# Designing a minibinder for bacterial translation initiation factor IF-3

Our target is bacterial IF-3: MRLCFFISGGVTIAKKQERVQVNESIVYQKLRVISQNGEQLGDMTLQAALNEAHSANLDLVLVADNPANPVAKIMDYGKYLFEQKKHKKEAKKNQKVQELKEVQLKLTTDEHDLSFKRKNTCKWLEDGNKVKVAIRFRGREMTYVDQGLEVMRKFAESCQDLAVIEKAPKLEGRNMLMFLAPKKAK

We start from this binder: SPERVLRSLKIILSWFIMFARQYGDDELARAFERIRRRYEDRPSVSPEEARELFDAIAAVLDDAASGSPDQRETIEIMRDLLEDARAAQLSQ

Predicted starting complex, target first:
């Protein structure tokens, strides 16, 4: 397995999230070219690829920015940009703003502290957020997994008007984790 | 300890009743409630009785899995909880 960190030639590291390379902005002089219909046209020079795209009244768009094997596709770039913006706008419109809040409990958390944490959890659920409830077991506490399950059950029960249990409590390493999601109107 | 085993199993049953009610499956909830009631007044169970209780709970889960595809993920979570509890009791 090859690790990227040994590439001290770091040239490719400077190319972070950039605009898509189109037409003359493509930095590669030889490319594999894919037609508008998805046919592989083979390897050709940048100039030959540009001629092919422009003769079809289309654009040449770099779709794989891999120095060892750069790939470009002949397409209508304006249409592509329009569809990309439309897709992002629809995804953003349908996206609900949800955060994942976290509550840490202990096996020995007293009722006063539980009441405080319950209030916070209920407020977050009313605001539409998911809540991760965690118990960390320390030392010999690993022998009390059943008590952890009961703490979790009572906590979930106290929020049941506002929440559904999205993921049941499960011990992962030394952490018991449960996930609550806001209850939706029926 | 016989008391601890029974307490653990009652906790598991209480979780399963809560899950069944969350999904509106009153028949499943009643099945688990019948099992819990059988041992409600007991201070402890023998190892044989504990095994029978684990098996009774597992049988209810198996029956529910065959009848309700919409609940399959929840039933698998319940199975995982039951198996974790069984493993914890054996590791003493």
């Amino acid at each position: 397995m090859r690790l990227c960190f040994f590439i001290s030639g770091g040239v490719t590291i400077a190319k972070k999230q950039e605009r898509v390379q189109v037409n003359e902005s493509i930095v590669y002089q030889k490319l594999r070219v894919i037609s508008q219909n998805g046919e592989q046209l083979g390897d050709m020079t940048l100039q030959a690829a540009l001629n092919e795209a422009h003769s079809a009244n289309l654009d040449l768009v770099l779709v794989a920015d891999n120095p060892a094997n750069p790939v470009a596709k002949i397409m209508d770039y304006g249409k592509y940009l329009f569809e990309q913006k439309k897709h992002k706008k629809e995804a953003k419109k349908n996206q609900k703003v949800q955060e994942l809040k976290e509550v840490q409990l202990k096996l020995t958390t007293d009722e006063h502290d539980l009441s405080f944490k319950r209030k916070n959890t209920c407020k977050w659920l009313e605001d539409g957020n998911k809540v991760k409830v965690a118990i960390r077991f320390r030392g010999r506490e690993m022998t009390y997994v059943d008590q952890g399950l009961e703490v979790m059950r009572k906590f979930a029960e106290s929020c049941q008007d506002l929440a559904v249990i999205e993921k049941a409590p499960k011990l992962e390493g030394r952490n018991m984790l449960m996930f609550l999601a806001p209850k939706k109107a029926k | 300890s016989p008391e601890r085993v029974l307490r653990s199993l009652k906790i598991i049953l209480s979780w399963f009743i809560m899950f069944a009610r969350q999904y509106g499956d009153d028949e499943l909830a009643r099945a688990f409630e019948r099992i819990r009631r059988r041992y409600e007044d007991r201070p402890s169970v023998s190892p044989e009785e504990a095994r029978e209780l684990f098996d009774a709970i597992a049988a209810v889960l198996d029956d529910a899995a065959s009848g309700s595809p919409d609940q399959r993920e929840t039933i698998e979570i319940m199975r995982d909880l039951l198996e974790d509890a069984r493993a914890a009791q054996l590791s003493q």

Every structure and every verdict on binding here comes from computation rather than experiment.

## 1. Positions 8, 15 and 22

We begin by mutating the binder's first helix: S to A at position 8, W to R at 15 and Q to F at 22. This mutant is predicted to lose affinity against the starting design, our first reference.

The original side chains hydrogen-bond to the target's D146, L149 backbone and I165 backbone, respectively. W15 also nestles among the target's M152, R153, I165, P169 and M178, largely greasy surroundings that would presumably disfavor a charge. The mutant cannot be placed reliably, and we cannot single out a cause.

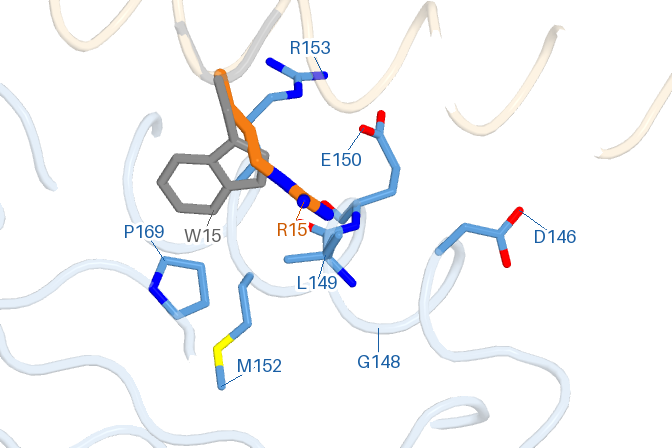
W to R at position 15, overlaid on the reference pose near target L149, M152, R153 and P169, with the old side chain gray, the new one orange and target residues blue. Throughout, dashed lines are the polar contacts of just the one model drawn; the text counts only contacts that most of the models share.

## 2. Positions 7, 11 and 22

Next come R to L at position 7, I to M at 11 and Q to M at 22. According to the model, these probably lower affinity.

Leucine cannot keep R7's salt bridge to target D146, and methionine cannot replace Q22's hydrogen bond. I11's fit against target D146, L149 and E150 may change too. Without a dependable pose, we cannot tell which matters.

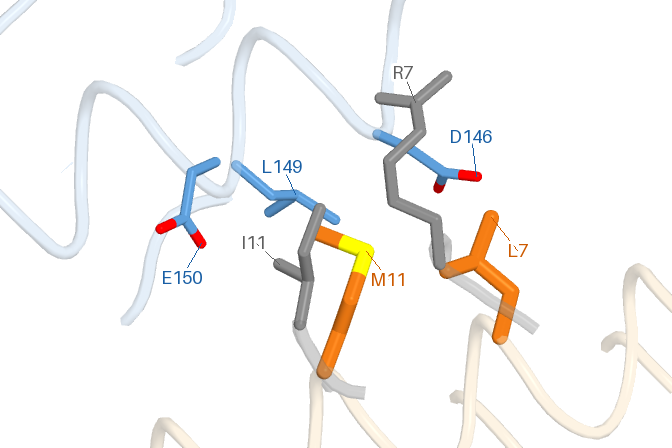
I to M at position 11 and R to L at 7, beside target D146, L149 and E150.

## 3. Position 15

Now take W to F at position 15 alone. Predicted affinity is reduced, and no convincing pose emerges.

Phenylalanine is aromatic, but it is smaller and lacks the ring NH that bonds to the backbone of target L149. I infer that this site needs tryptophan's size, its hydrogen bond, or both.

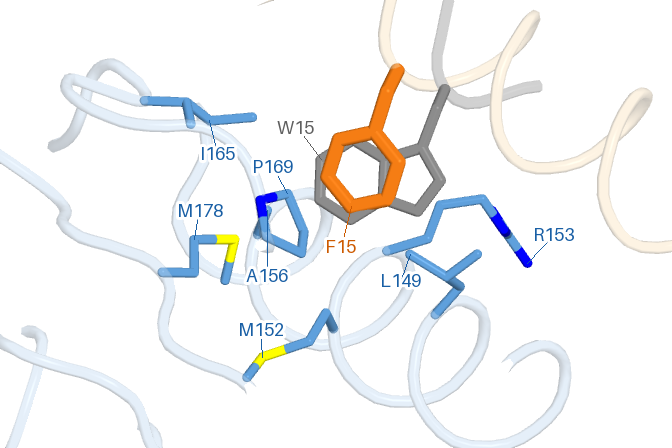
W to F at position 15, among target L149, M152, R153, I165, P169 and M178.

## 4. Positions 4, 8 and 11

Here we have R to L at position 4, S to I at 8 and I to K at 11. This mutant is predicted to bind more weakly than the reference.

Its placement is uncertain, but neither new hydrophobic side chain could keep the hydrogen bonds from R4 to the target's T143 backbone and from S8 to its D146. Lysine also brings a charge near target L149. Any of these could contribute.

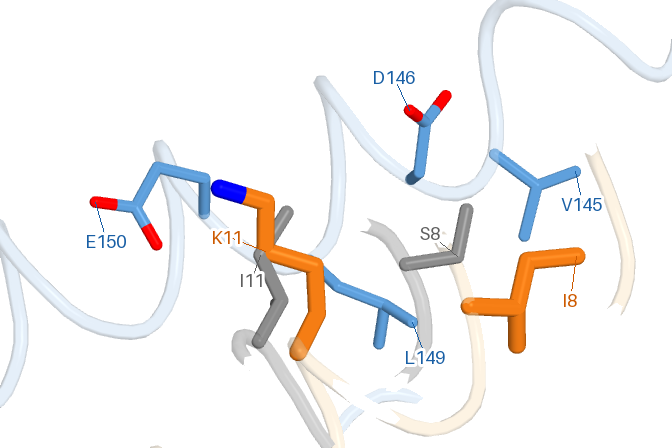
I to K at position 11 and S to I at 8, near target V145, D146, L149 and E150.

## 5. Position 77

We move to the binder's fourth helix. Following I to V at position 77, modelled binding is essentially unaltered.

I77 rests against target A168, while the shorter valine only grazes it, so that contact seems to matter little. We keep the starting design.

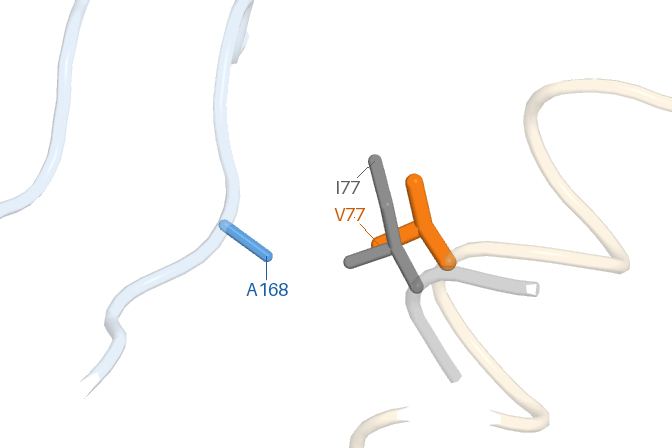
I to V at position 77, beside target A168.

## 6. Position 7

Now consider R to F at position 7. My guess, from the prediction, is that it strengthens binding.

The salt bridge to target D146 gives way to a ring lying against that same residue. Exposed salt bridges often earn little, since water competes for both charges, which may be why this one is dispensable. This mutant becomes the reference.

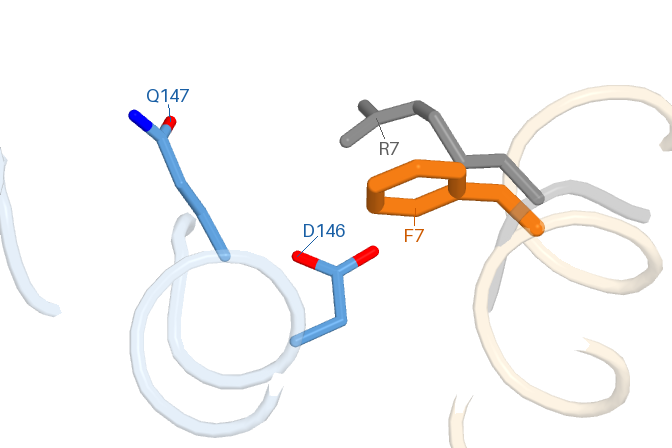
R to F at position 7, beside target D146 and Q147.

## 7. Positions 19, 23 and 84

This mutant combines F to W at position 19, Y to V at 23 and D to E at 84. It is predicted to lose a great deal of affinity.

Only F19 has steady target contacts beforehand, with I165 and A168. Tryptophan might crowd that spot, or the other mutations might unsettle the binder itself. No trustworthy pose is available to decide.

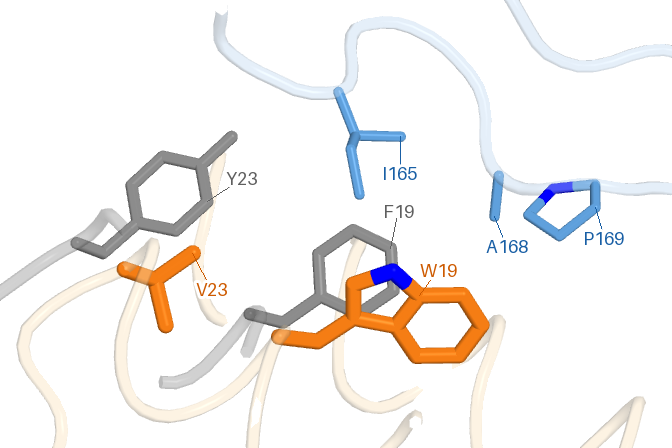
F to W at position 19 and Y to V at 23, near target I165, A168 and P169.

## 8. Positions 67, 75 and 77

Next are G to L at position 67, in a loop, and I to V at 75 and I to T at 77, in the fourth helix. The model suggests that they boost affinity.

T77 keeps the contact with target A168 and adds K170, a charged neighbor that may suit a more polar side chain. The other two positions have no lasting target contact before or after. We cannot divide the credit, and all three enter the reference.

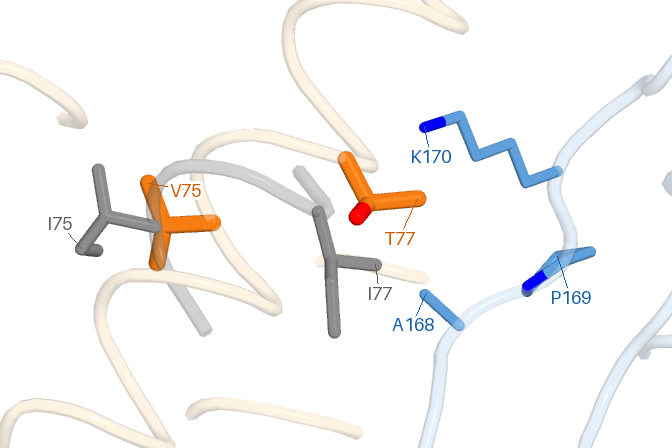
I to T at position 77 and I to V at 75, with the old binder overlaid on the new pose near target A168, P169 and K170.

## 9. Position 11

What about I to T at position 11? Computed affinity improves.

Threonine gives up isoleucine's contact with target D146, stays against L149 and E150, and adds a hydrogen bond to E150. Its methyl and hydroxyl plausibly suit this half-greasy, half-acidic spot. The binder's F7 also gains contacts with target Q147 and E150. We carry T11 forward.

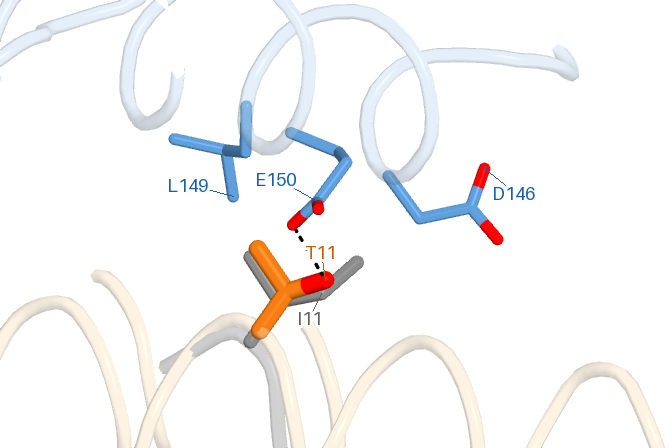
I to T at position 11, beside target D146, L149 and E150.

## 10. Positions 12, 19 and 63

Now we make I to M at position 12, F to L at 19 and D to A at 63. This mutant is expected to show stronger binding than the reference.

Positions 12 and 63 have no consistent target contact either way. Where F19 meets target I165 and A168, leucine just brushes I165. The binder's W15 loses target A156 and its T77 loses A168, but its M78 gains L149 and its L81 gains V145 and L171.

Perhaps the fourth helix settles into better hydrophobic packing, though no single mutation can claim that. All three join the reference.

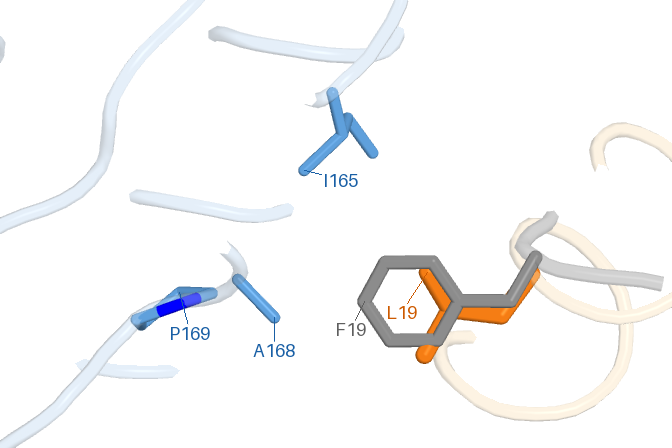
F to L at position 19, near target I165, A168 and P169.

## 11. Position 19

Following L to Y at position 19, predicted binding is sharply reduced.

Locally, tyrosine looks attractive: it lies against target I165 and A168 and hydrogen-bonds to the A168 backbone. The binder's W15 also regains target A156. Yet its M78 and L81 lose the contacts they have just acquired, so the local gain may cost more valuable packing elsewhere.

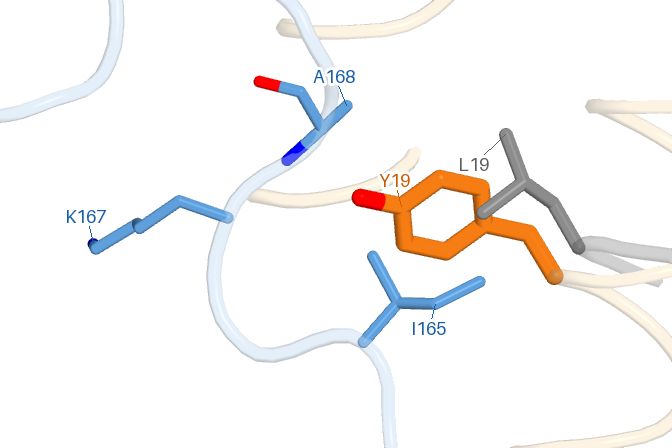
L to Y at position 19, beside target I165, K167 and A168.

## 12. Positions 8, 11 and 15

Take S to L at position 8, T to I at 11 and W to F at 15. My reading of the model is that these greatly weaken binding.

The pose shifts. All three side chains still meet much the same target residues, but the hydrogen bonds to D146, E150 and the L149 backbone vanish. This agrees with the single mutants at 11 and 15, and suggests that packing alone is insufficient here.

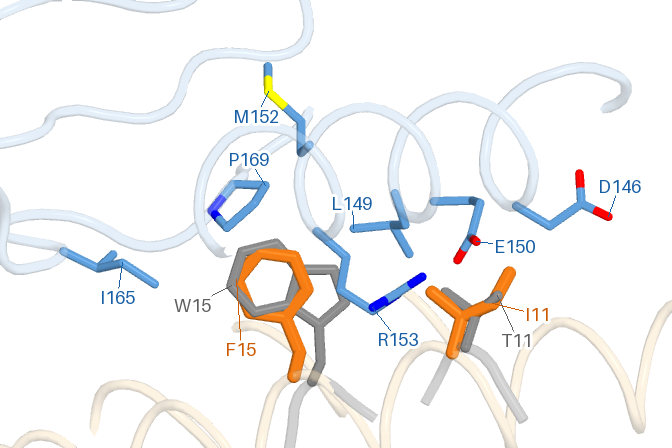
W to F at position 15 and T to I at 11, near target D146, L149, E150, M152 and R153.

## 13. Positions 4, 7 and 19

Here are R to Q at position 4, F to N at 7 and L to N at 19. The mutant is expected to lose much of its affinity, and its pose is unresolved.

In the reference, R4 bonds to the target's T143 backbone, touches Y144 and forms a salt bridge with D146, which neutral glutamine cannot do. Two hydrophobic side chains also turn polar, so the cause is ambiguous.

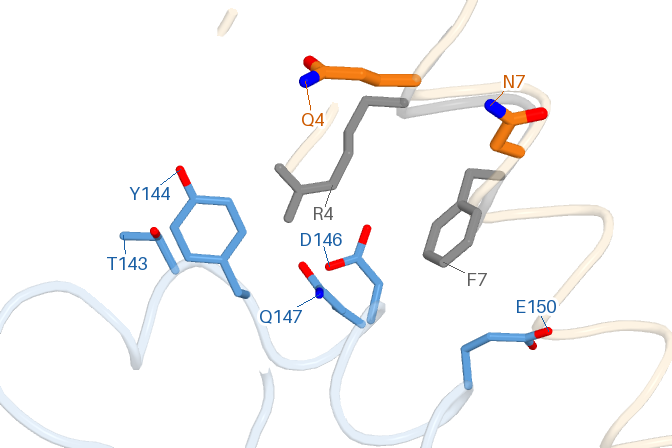
R to Q at position 4 and F to N at 7, overlaid on the reference pose near target T143, Y144, D146, Q147 and E150.

## 14. Position 78

By the model's account, M to W at position 78 probably lowers affinity.

Tryptophan keeps methionine's contacts with target L149 and P169 and adds A168, while the binder's L19 presses closer to target I165. However, the binder's L81 loses target V145 and L171, and its L82 loses D146. The rigid, bulky ring may prop the fourth helix away.

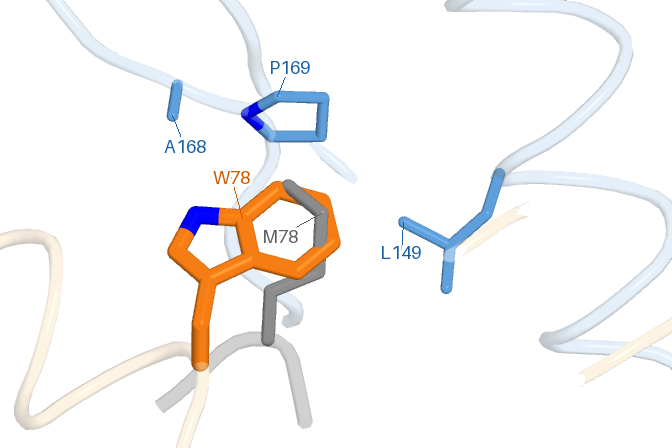
W in place of M at position 78, beside target L149, A168 and P169.

## 15. Position 7

We return with F to A at position 7. Predicted affinity is about unchanged.

The ring's contacts with target D146, Q147 and E150 disappear, and alanine supplies none. The earlier gain may therefore owe more to removing arginine than to adding a ring, although the binder has changed since then. The reference keeps F7.

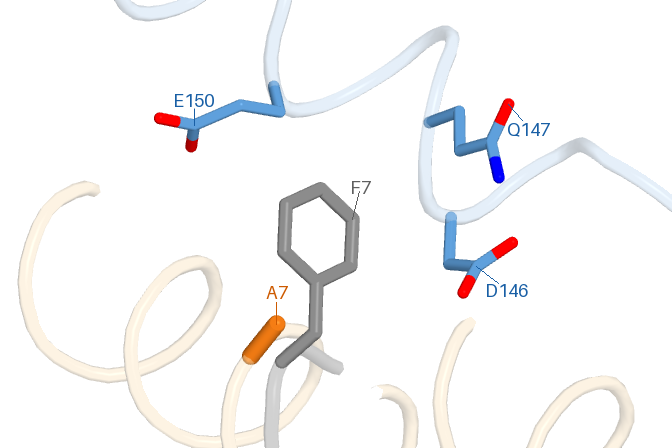
F to A at position 7, near target D146, Q147 and E150.

## 16. Position 19

With L to N at position 19 alone, the mutant is predicted to bind far more weakly than the reference.

Only a faint contact with target I165 is lost, which hardly explains so large a drop. Asparagine is polar and a poor helix former, so the binder's own structure may suffer.

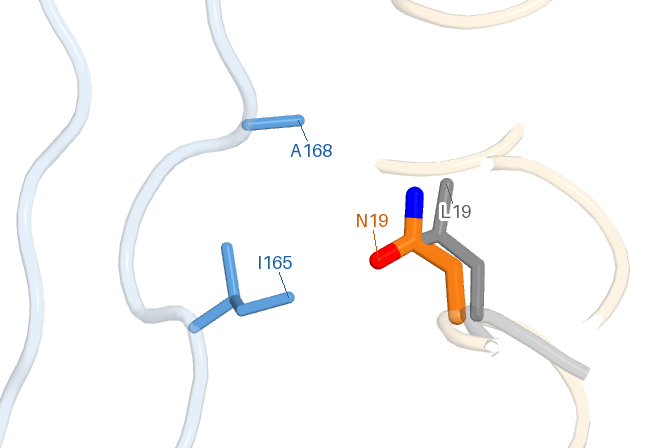
L to N at position 19, near target I165 and A168.

## 17. Position 19

Following L to V at position 19, modelled binding is greatly reduced.

Valine skims target I165, as leucine does. The binder's W15 gains target A156 and its D80 forms a salt bridge with K170, but its S14, M78 and L81 lose target R153, L149 and V145, respectively. Leucine's particular shape, I suspect, helps position both helices.

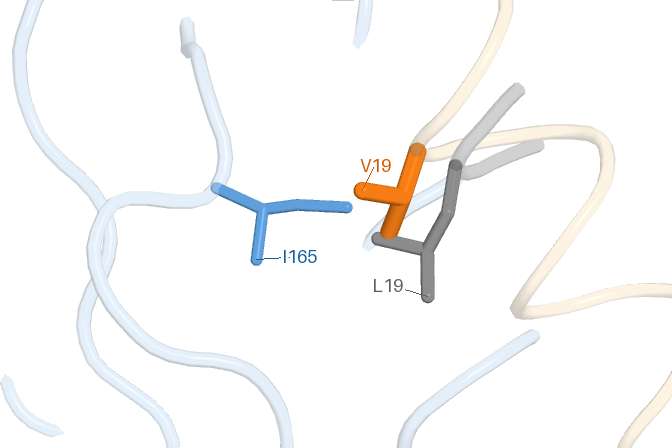
L to V at position 19, beside target I165.

## What IF-3 wants from a binder

The best design is mutant 10, with a confidently modelled interface and far better predicted binding than the start: SPERVLFSLKTMLSWFIMLARQYGDDELARAFERIRRRYEDRPSVSPEEARELFDAIAAVLDAAASLSPDQRETVETMRDLLEDARAAQLSQ

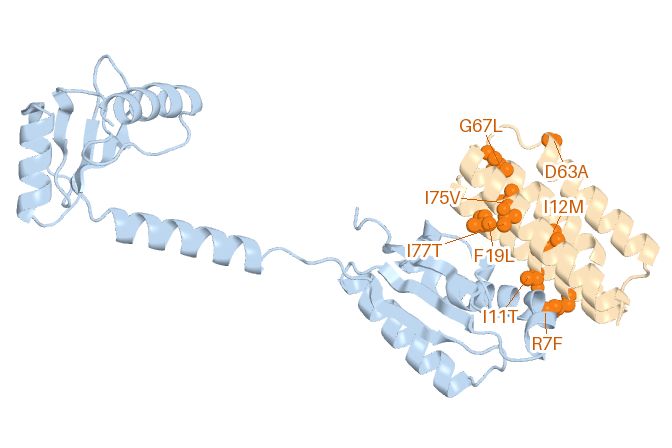
The final complex, with the target pale blue, the binder pale orange and side chains that differ from the start as orange spheres.

On the binder's first helix, the predictions favor tryptophan at 15, for a broad hydrophobic fit and a backbone hydrogen bond, and threonine at 11, bonding to target E150. R4 and S8 engage target D146, and Q22 bonds to the target's I165 backbone. These three seem worth keeping, though none is tested alone. Position 7 does better with phenylalanine than arginine, and also tolerates alanine.

At binder position 19, the predictions strongly favor leucine over tyrosine, asparagine or valine, despite its slight contact. On the fourth helix, they favor flexible methionine over tryptophan at 78, with L81 lying against target V145 and L171.

They argue against removing the hydrogen bonds at 11 and 15, and against adding bulk at 19 or 78, where a new local contact comes with lost packing along the fourth helix.